# Reading a minibinder's interface with a response regulator

The target is a DNA-binding response regulator from a Calditrichota bacterium, and the sequence used may cover just one of its domains. The binding site combines a largely hydrophobic helical surface with neighboring loops that carry polar and charged side chains.

Target sequence: MKKIKLLVSSRPKLLSEVIRNLINSQLDMEVVGEVLDPLQLYLYIQKTHVHGIVITPLNANGEPKICSILLNEQHHLKILTLSSKSEAAYLYQFGMKRLRIDDPSPQSIIDTLRSVCDNSNGYQTLLVG

Starting minibinder, 77 residues: YRGFRFDPRLTRRAIRRIRRLGVHRLARRRRRRFRAIARRIAAARSPEERGEANFDMLFLLAMAVAGLEAIEEEQRQ

Computed backbone of the complex, before any changes:
């Protein structure tokens, strides 16, 4: 069974450790790399195919620009940002309006990533009922 | 248990950092979430429920530390 492969770009170290533990405790997911620098993150996705990225912002207002750059590079990526200042998560997908998730929890983060990254393995419509 | 890894050292570190940075600086919404999780811990009826609540607490503490440190970093420019 293929695991969902995720990059983590998270500061500070405490939050990074918690996010890694969360993802790696799931049977269907794994952290394949931790890349703090936005430019190194950009370079990493050019060389390595991953399903998604979890980012905590380096500053309060930087997420939208880097997410747009990364999605233009790899259209199938799913990017979840965790804004610690606003206590919100944002899901970025190519060609879609970003989705705001209020008061993210470990479960809502995992459910979101599972929902959007599993669909990237194959295009499936819901049951035709 | 769902395989969550709980590290009490991380929880203690997060609490110490919040106390140094100032508990009063936490938003009211965040403090309400802390209280709700604390009630879940106290009311837990299985190791699974307690483990989930403990991890939720750790996650919220880590987010709070990150938020307070980001504000400090912004003030340094």
């Amino acid at each position: 069974m293929k695991k969902i492969k995720l990059l983590v770009s998270s500061r500070p170290k405490l939050l990074s450790e918690v996010i890694r533990n969360l993802i790696n405790s799931q049977l269907d997911m794994e952290v394949v790399g931790e890349v703090l620098d936005p430019l190194q993150l950009y370079l990493y996705i050019q060389k390595t195919h991953v399903h998604g990225i979890v980012i905590t912002p380096l500053n309060a207002n930087g997420e939208p620009k880097i997410c747009s750059i990364l999605l233009n590079e790899q259209h199938h990526l799913k990017i979840l940002t965790l804004s610690s200042k606003s206590e919100a998560a944002y899901l970025y997908q190519f060609g879609m309006k970003r989705l705001r998730i209020d008061d993210p929890s470990p479960q809502s983060i995992i459910d979101t990533l599972r929902s959007v990254c599993d669909n990237s393995n194959g295009y499936q419509t819901l049951l035709v009922g | 248990y769902r395989g969550f890894r709980f590290d009490p050292r991380l929880t203690r570190r997060a609490i110490r950092r919040i106390r140094r940075l100032g508990v009063h600086r936490l938003a009211r919404r965040r403090r309400r979430r802390f209280r709700a999780i604390a009630r879940r811990i106290a009311a837990a009826r299985s190791p699974e429920e307690r483990g989930e609540a403990n991890f939720d607490m750790l996650f919220l503490l880590a987010m709070a530390v990150a938020g307070l440190e980001a504000i400090e970093e912004e003030q340094r420019q």

At the start, the binder's third helix lay across target Leu14, Leu15, Val18 and Pro106 and continued toward target Ser84 and Lys85. Arginines on its second helix faced target Glu87 and Asp103. Below, target residues are always labeled as such, and all others belong to the binder.

Nothing here was measured: the structures were modelled, and each outcome is a prediction of binding based on a computed interface score. A script chose the substitutions, and each mutant was built from, and compared with, the best design so far.

## The third helix and its neighbors

The first mutant combined Ala14 to Pro with Phe59 to Pro. Ala14, in the first helix, had only grazed target Leu14, whereas Phe59, in the third, had nestled among target Val18, Ser105, Pro106 and Ile109. This was a far poorer predicted binder, and it could not be placed reliably on the target. Proline lacks the backbone hydrogen that a helix needs, so either substitution may have distorted the fold, in addition to the loss of the aromatic ring.

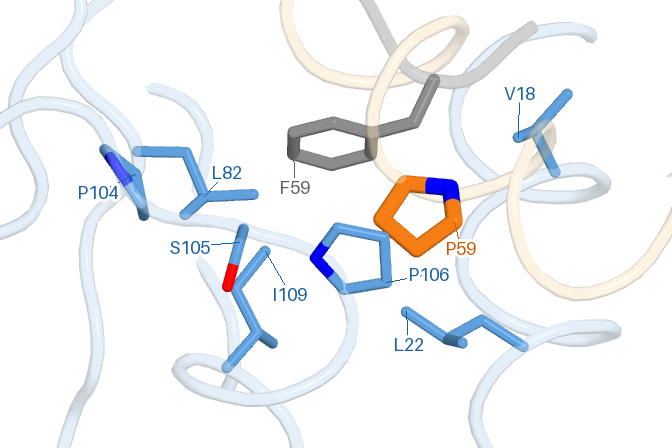
Phe59 to Pro, with the old side chain in gray, the new one in orange, and target residues including Val18, Pro106 and Ile109 in blue. Throughout, dashed lines are the polar contacts of just the one model drawn; the text follows the consensus of the predictions, so the two can differ.

Next came Asn54 to Ser and Ala70 to Glu, both in the third helix. Asn54 had made no lasting contact with the target, and Ala70 had rested against target Lys85. Predicted binding was essentially unchanged. Ser54 stayed out of the interface, while Glu70 lay against the same lysine without forming a salt bridge. Opposite charges placed side by side do not necessarily pair.

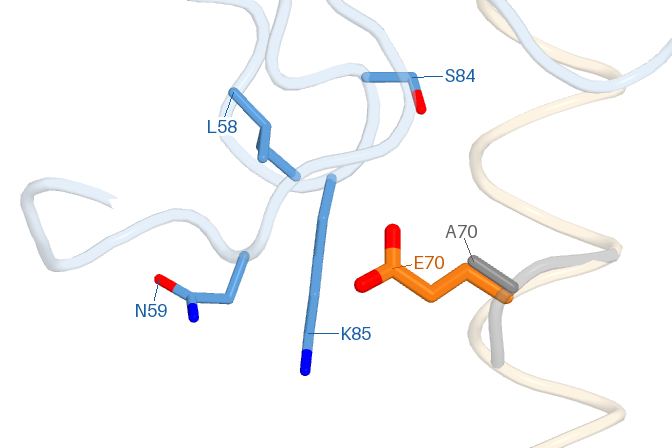
Ala70 to Glu, beside target Leu58, Ser84 and Lys85.

Ala14 to Ser added a hydroxyl to the first-helix residue that skimmed target Leu14. The substitution was computed to be unfavorable. Ser14 kept that faint contact, but Val65 lost its own with the same leucine. Serine is more polar than alanine and less suited to helices, so it may have unsettled the local packing.

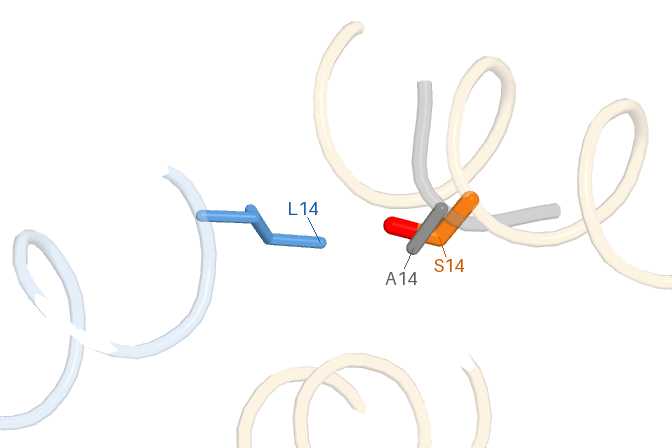
Ala14 to Ser, near target Leu14.

Met63 to Gly removed a third-helix side chain that had reached target Leu15, Leu82 and Ser84. By the score, the mutant was inferior. Gly63 only brushed target Leu15 and Ser84, and the backbone hydrogen bond from Gly67 to target Ser84 disappeared. Glycine probably left a gap at the interface and made the helix more flexible.

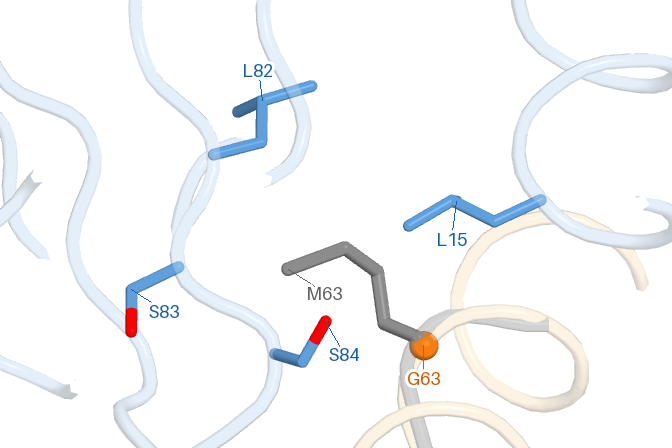
Met63 to Gly, with target Leu15, Leu82, Ser83 and Ser84.

Farther along that helix, Gly67 to Ala was paired with Ala70 to Ile. Gly67 had hydrogen-bonded to target Ser84 through the backbone, and Ala70 had touched target Lys85. The result was a better predicted binder, and both substitutions were carried forward. Ala67 kept the hydrogen bond while settling against target Ser84 and Lys85. Ile70 spanned target Leu58 and Lys85, and Glu69 now met target Pro12. Fuller packing and a steadier helix were plausible reasons, although this mutant alone could not divide the credit.

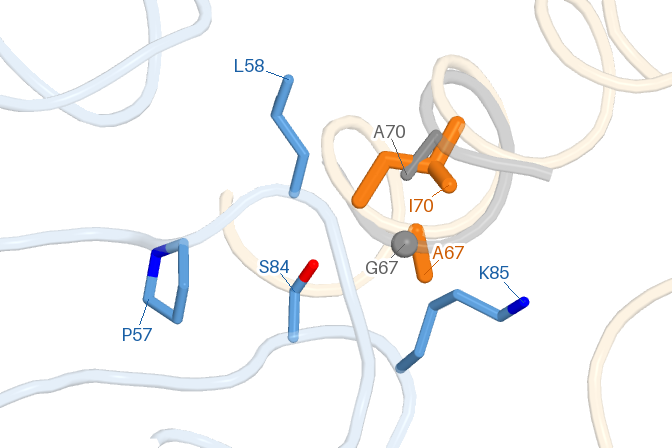
Gly67 to Ala and Ala70 to Ile, with target Pro57, Leu58, Ser84 and Lys85.

## The acidic patch and the binder's N-terminal loop

Phe4 to Trp and Arg30 to Met were tried together. Phe4, in the N-terminal loop, had made glancing contact with target Ser25. Arg30, in the second helix, had formed a salt bridge with target Glu87 and a hydrogen bond to the backbone of target Ser84. The pair was computed to be neutral and was not kept. Trp4 leaned on target Asn21, and Met30 still touched target Glu87 but made neither polar interaction. Those bonds may have been worth little in competition with water, or the two changes may have offset each other.

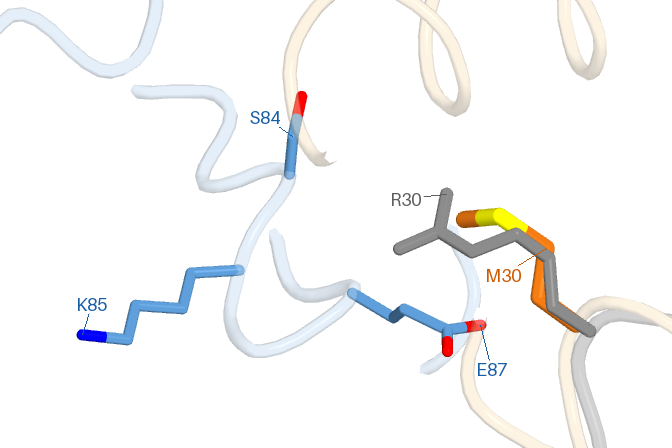
Arg30 to Met, next to target Ser84, Lys85 and Glu87.

Another mutant joined Arg33 to Lys with Phe59 to Asp. From the second helix, Arg33 had formed salt bridges with target Glu87 and Asp103, while Phe59 had occupied the space between target Val18, Pro106 and Ile109. These substitutions were expected to hurt severely, and no dependable bound structure emerged. Putting a carboxylate among hydrophobic side chains seemed the likelier cause, but lysine might also have been an inadequate replacement for arginine.

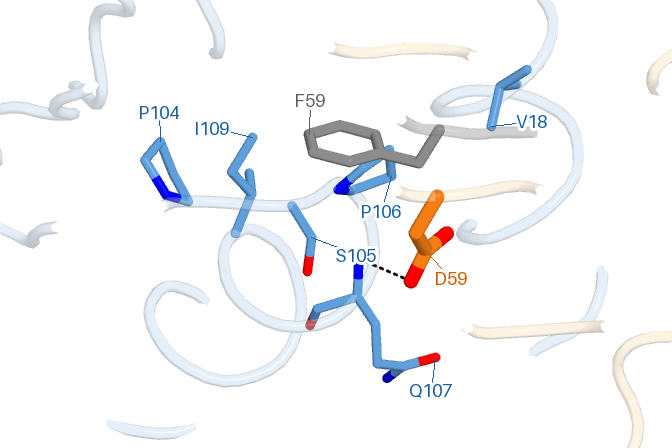
Phe59 to Asp, among target Val18, Ser105, Pro106 and Ile109.

Tyr1 to Asn altered the tip of the chain, where the tyrosine had lain against target Gln107. The mutant was neither superior nor inferior by the score, so Tyr1 stayed. Asn1 made only faint contacts with target Gln26, Asp28 and Arg114, suggesting a mobile terminus that contributed little.

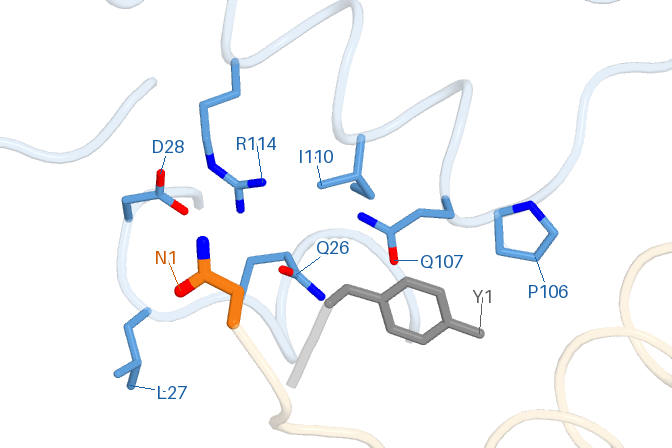
Tyr1 to Asn, with target Gln26, Asp28, Gln107 and Arg114.

Arg29 to Lys was then combined with Phe59 to Glu. Arg29, in the second helix, had paired with the charges of target Glu87 and Asp103, and Phe59 had sat in its pocket by target Val18 and Ile109. The combination was computed to be strongly unfavorable, leaving the binder's placement uncertain. Glutamate is longer than aspartate but would face a similar cost for burying its charge. The effect of Lys29 could not be separated out.

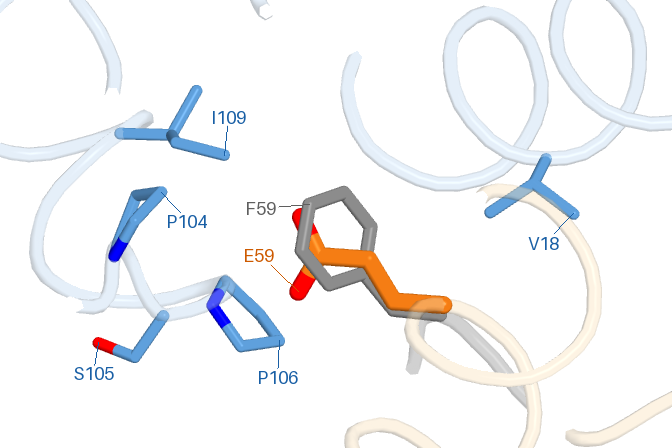
Phe59 to Glu, surrounded by target Val18, Ser105, Pro106 and Ile109.

Phe4 to Trp returned on its own, enlarging the loop residue that had skimmed target Ser25. It was expected neither to help nor to hurt, and was set aside. This time the tryptophan merely brushed the same serine. Since Trp4 was neutral alone, it had probably not been masking a substantial penalty from Arg30 to Met.

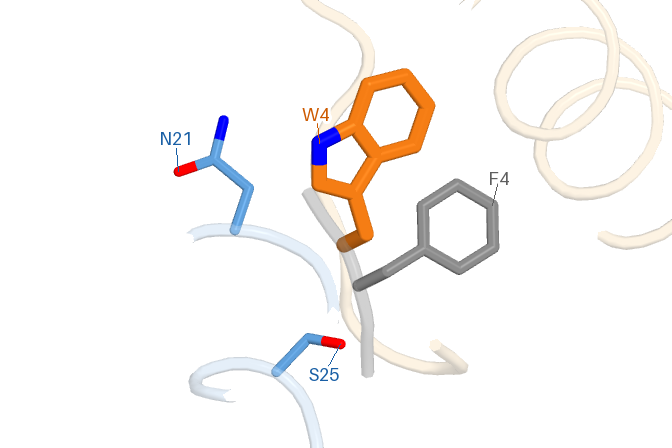
Phe4 to Trp, near target Asn21 and Ser25.

## Along the hydrophobic face

Ile70 to Glu revisited the third-helix position that now touched target Leu58 and Lys85. The mutant was a comparable predicted binder to the best design so far, which retained Ile70. Glu70 stayed against the lysine and gave up the leucine. Because glutamate had now matched both alanine and isoleucine here, the earlier gain probably owed more to Ala67.

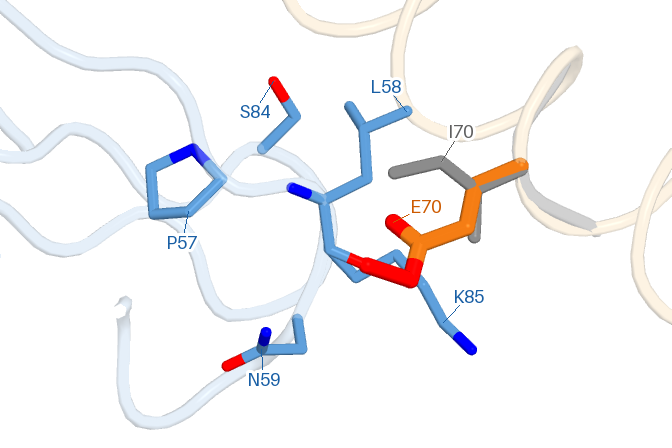
Ile70 to Glu, alongside target Pro57, Leu58 and Lys85.

Phe55 to Leu trimmed a third-helix side chain that had covered target Val18, Leu22 and Pro106. The prediction hardly moved, and Phe55 was retained. Of those partners, Leu55 reached only the proline. Asp56 also lost contact with target Pro106, and Phe59 with target Val18, while Phe4 settled onto target Ser25. A smaller hydrophobic residue apparently sufficed, though the contacts did not explain why these losses cost so little.

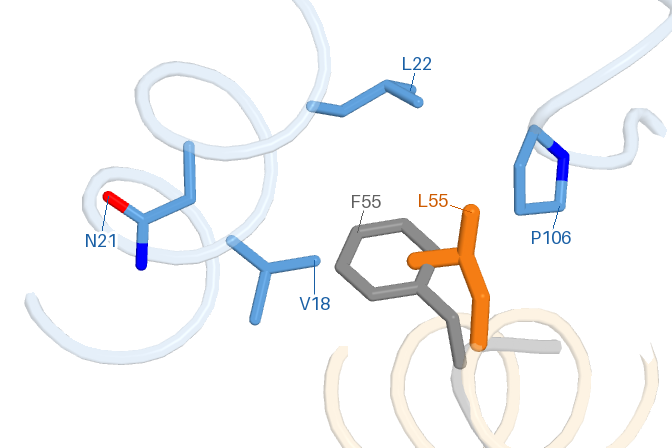
Phe55 to Leu, with target Val18, Asn21, Leu22 and Pro106.

Arg29 to Pro came with Phe59 to Tyr. The arginine had made salt bridges with target Glu87 and Asp103, and the phenylalanine had contacted target Val18, Ser105, Pro106 and Ile109. Together they gave a poorer predicted binder. Pro29 had no stable partner, and Tyr59 sat against target Leu15, Ile19, Pro106 and Ile109. Met63 gained target Leu82 and Ile70 traded target Lys85 for target Pro57, while Ala66 and Glu69 left target Pro12. The added hydroxyl may have shifted the third helix, but the lost salt bridges and a proline in the second helix were also possible causes.

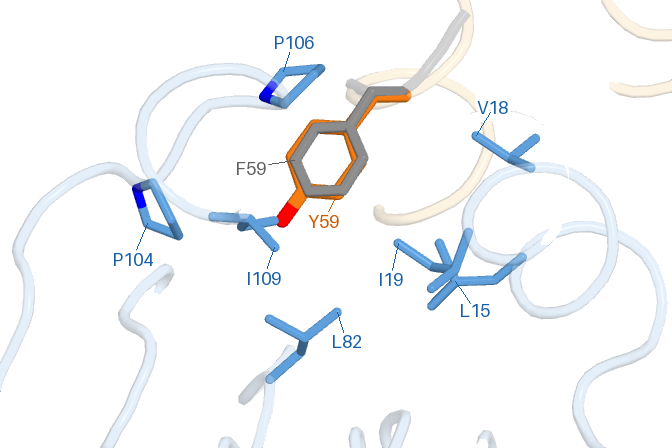
Phe59 to Tyr, among target Leu15, Val18, Ile19, Pro106 and Ile109.

Asp56 to Asn and Ala66 to Val changed third-helix residues that had rested on target Pro106 and Pro12, respectively. The pair was expected to hurt. Asn56 kept its contact, and Val66 touched target Leu15 and Ser84 as well as target Pro12. However, Ala62 parted from target Val18, and Glu69 from target Pro12. The branched valine may have propped the helix away from the surface, although removing the charge at position 56 could also have mattered.

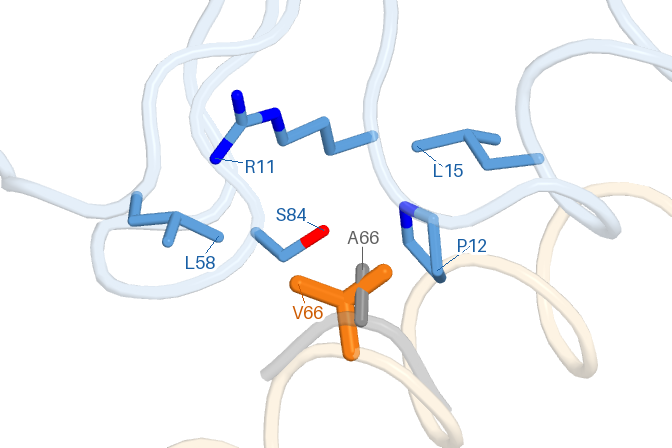
Ala66 to Val, beside target Pro12, Leu15 and Ser84.

Ala62 to Lys replaced a methyl group in the middle of the third helix that had fitted against target Leu14, Leu15 and Val18. The mutant was far inferior by the score. Lys62 still touched target Leu14 and Val18 but not target Leu15. Leu10 and Val65 both lost target Leu14, and Arg13 lost its salt bridge with target Glu17, although Arg29 gained packing against target Asp103. A long, charged side chain probably could not fit this tight, nonpolar spot without displacing its neighbors.

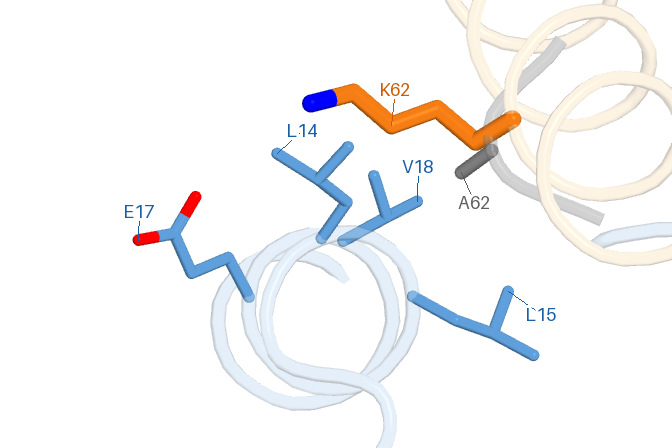
Ala62 to Lys, with target Leu14, Leu15, Glu17 and Val18.

Phe59 to Tyr appeared again, now with Val65 to Ala in the same helix. Phe59 had filled the pocket by target Val18, Pro106 and Ile109, and Val65 had leaned on target Leu14. This pairing was computed to be highly unfavorable. Tyr59 contacted target Ile19, Pro106 and Ile109, while Ala65 fell short of the target. Leu10 lost target Leu14, and Ala66 and Glu69 again left target Pro12. That recurring loss suggested that tyrosine changed how the helix sat, with the shorter side chain at position 65 perhaps adding to the damage.

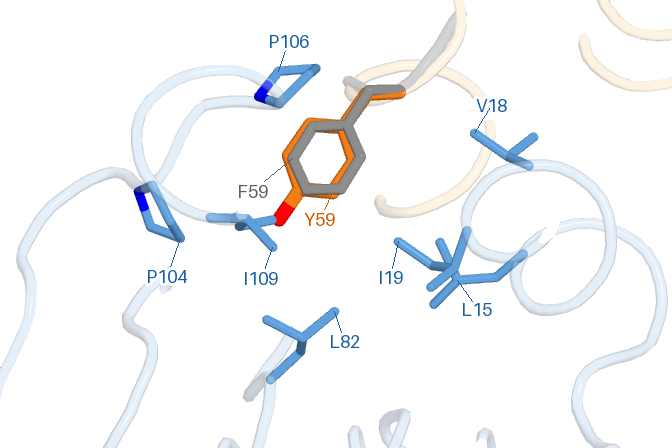
Phe59 to Tyr, with target Val18, Ile19, Pro106 and Ile109.

## The rim of the interface and beyond

Tyr1 to Phe took the hydroxyl off the terminal residue that had rested on target Gln107. Predicted binding stayed about level, and the substitution was not adopted. Phe1 lightly touched target Gln26 and Leu27, again consistent with a terminus that had no strongly preferred partner.

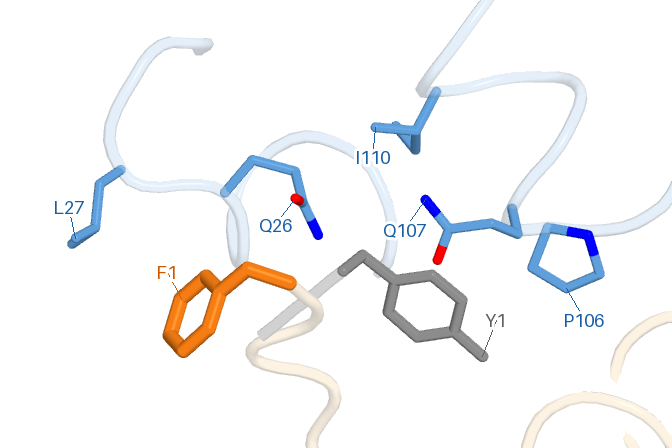
Tyr1 to Phe, near target Gln26, Leu27 and Gln107.

Arg31 to Leu changed a second-helix residue that had no persistent contact with the target. It was computed to be favorable and was kept. Leu31 did not engage the target either, so direct contacts did not explain the gain. Leucine might have improved packing within the binder or eased repulsion in an arginine-rich stretch.

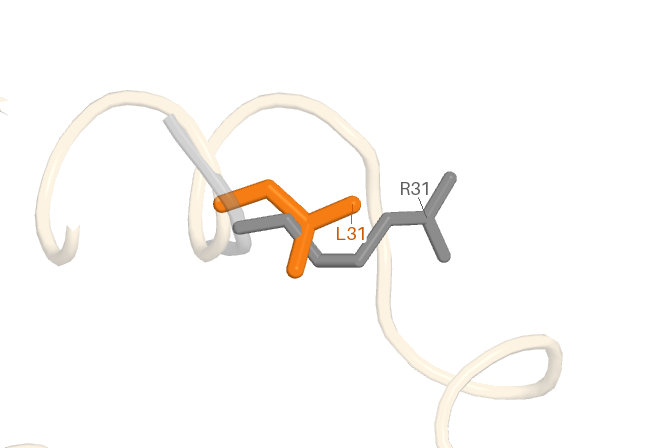
Arg31 to Leu, with no target residue near enough to be drawn.

## The interface as a whole

The best design overall carried Arg31 to Leu, Gly67 to Ala and Ala70 to Ile. It was a better predicted binder than the starting design, and its interface was modelled with confidence.

Final sequence: YRGFRFDPRLTRRAIRRIRRLGVHRLARRRLRRFRAIARRIAAARSPEERGEANFDMLFLLAMAVAALEIIEEEQRQ

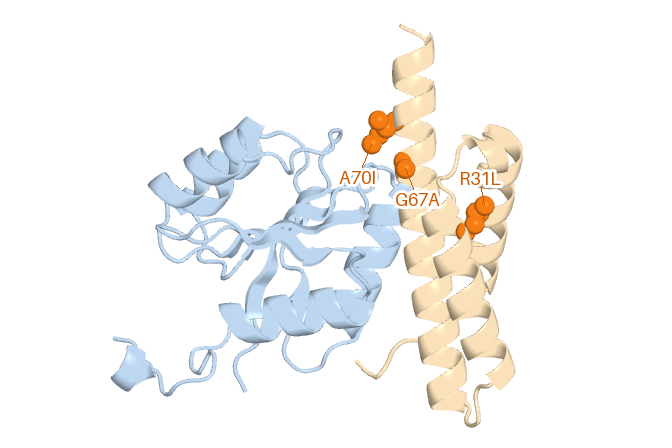
The final complex, with the target in pale blue, the binder in pale orange, and side chains that differ from the start as orange spheres.

The predictions favored a closely fitted third helix with large and small nonpolar side chains in particular places. Phe59 filled the pocket by target Val18, Pro106 and Ile109, and Met63 supplied bulk against target Leu15 and Ser84. Every mutant that replaced Phe59 was a poorer predicted binder, even with tyrosine, although each also carried a second substitution. Alanine was preferred to lysine at position 62, to serine at position 14 in the first helix and, less certainly, to valine at position 66. At position 67, facing target Ser84 and Lys85, alanine probably served better than glycine.

Around this core, Arg29, Arg30 and Arg33 complemented target Glu87 and Asp103. Arg30 appeared replaceable by methionine, while the other two were never tested alone. Positions 1, 4, 54, 55 and 70 tolerated the alternatives tried, and leucine was favored over arginine at position 31, away from the contact surface.

For this target, the predictions favored keeping Phe59 and Met63, leaving the closest-fitting positions small and nonpolar, and avoiding charges in the hydrophobic center or proline and glycine in the contacting helices.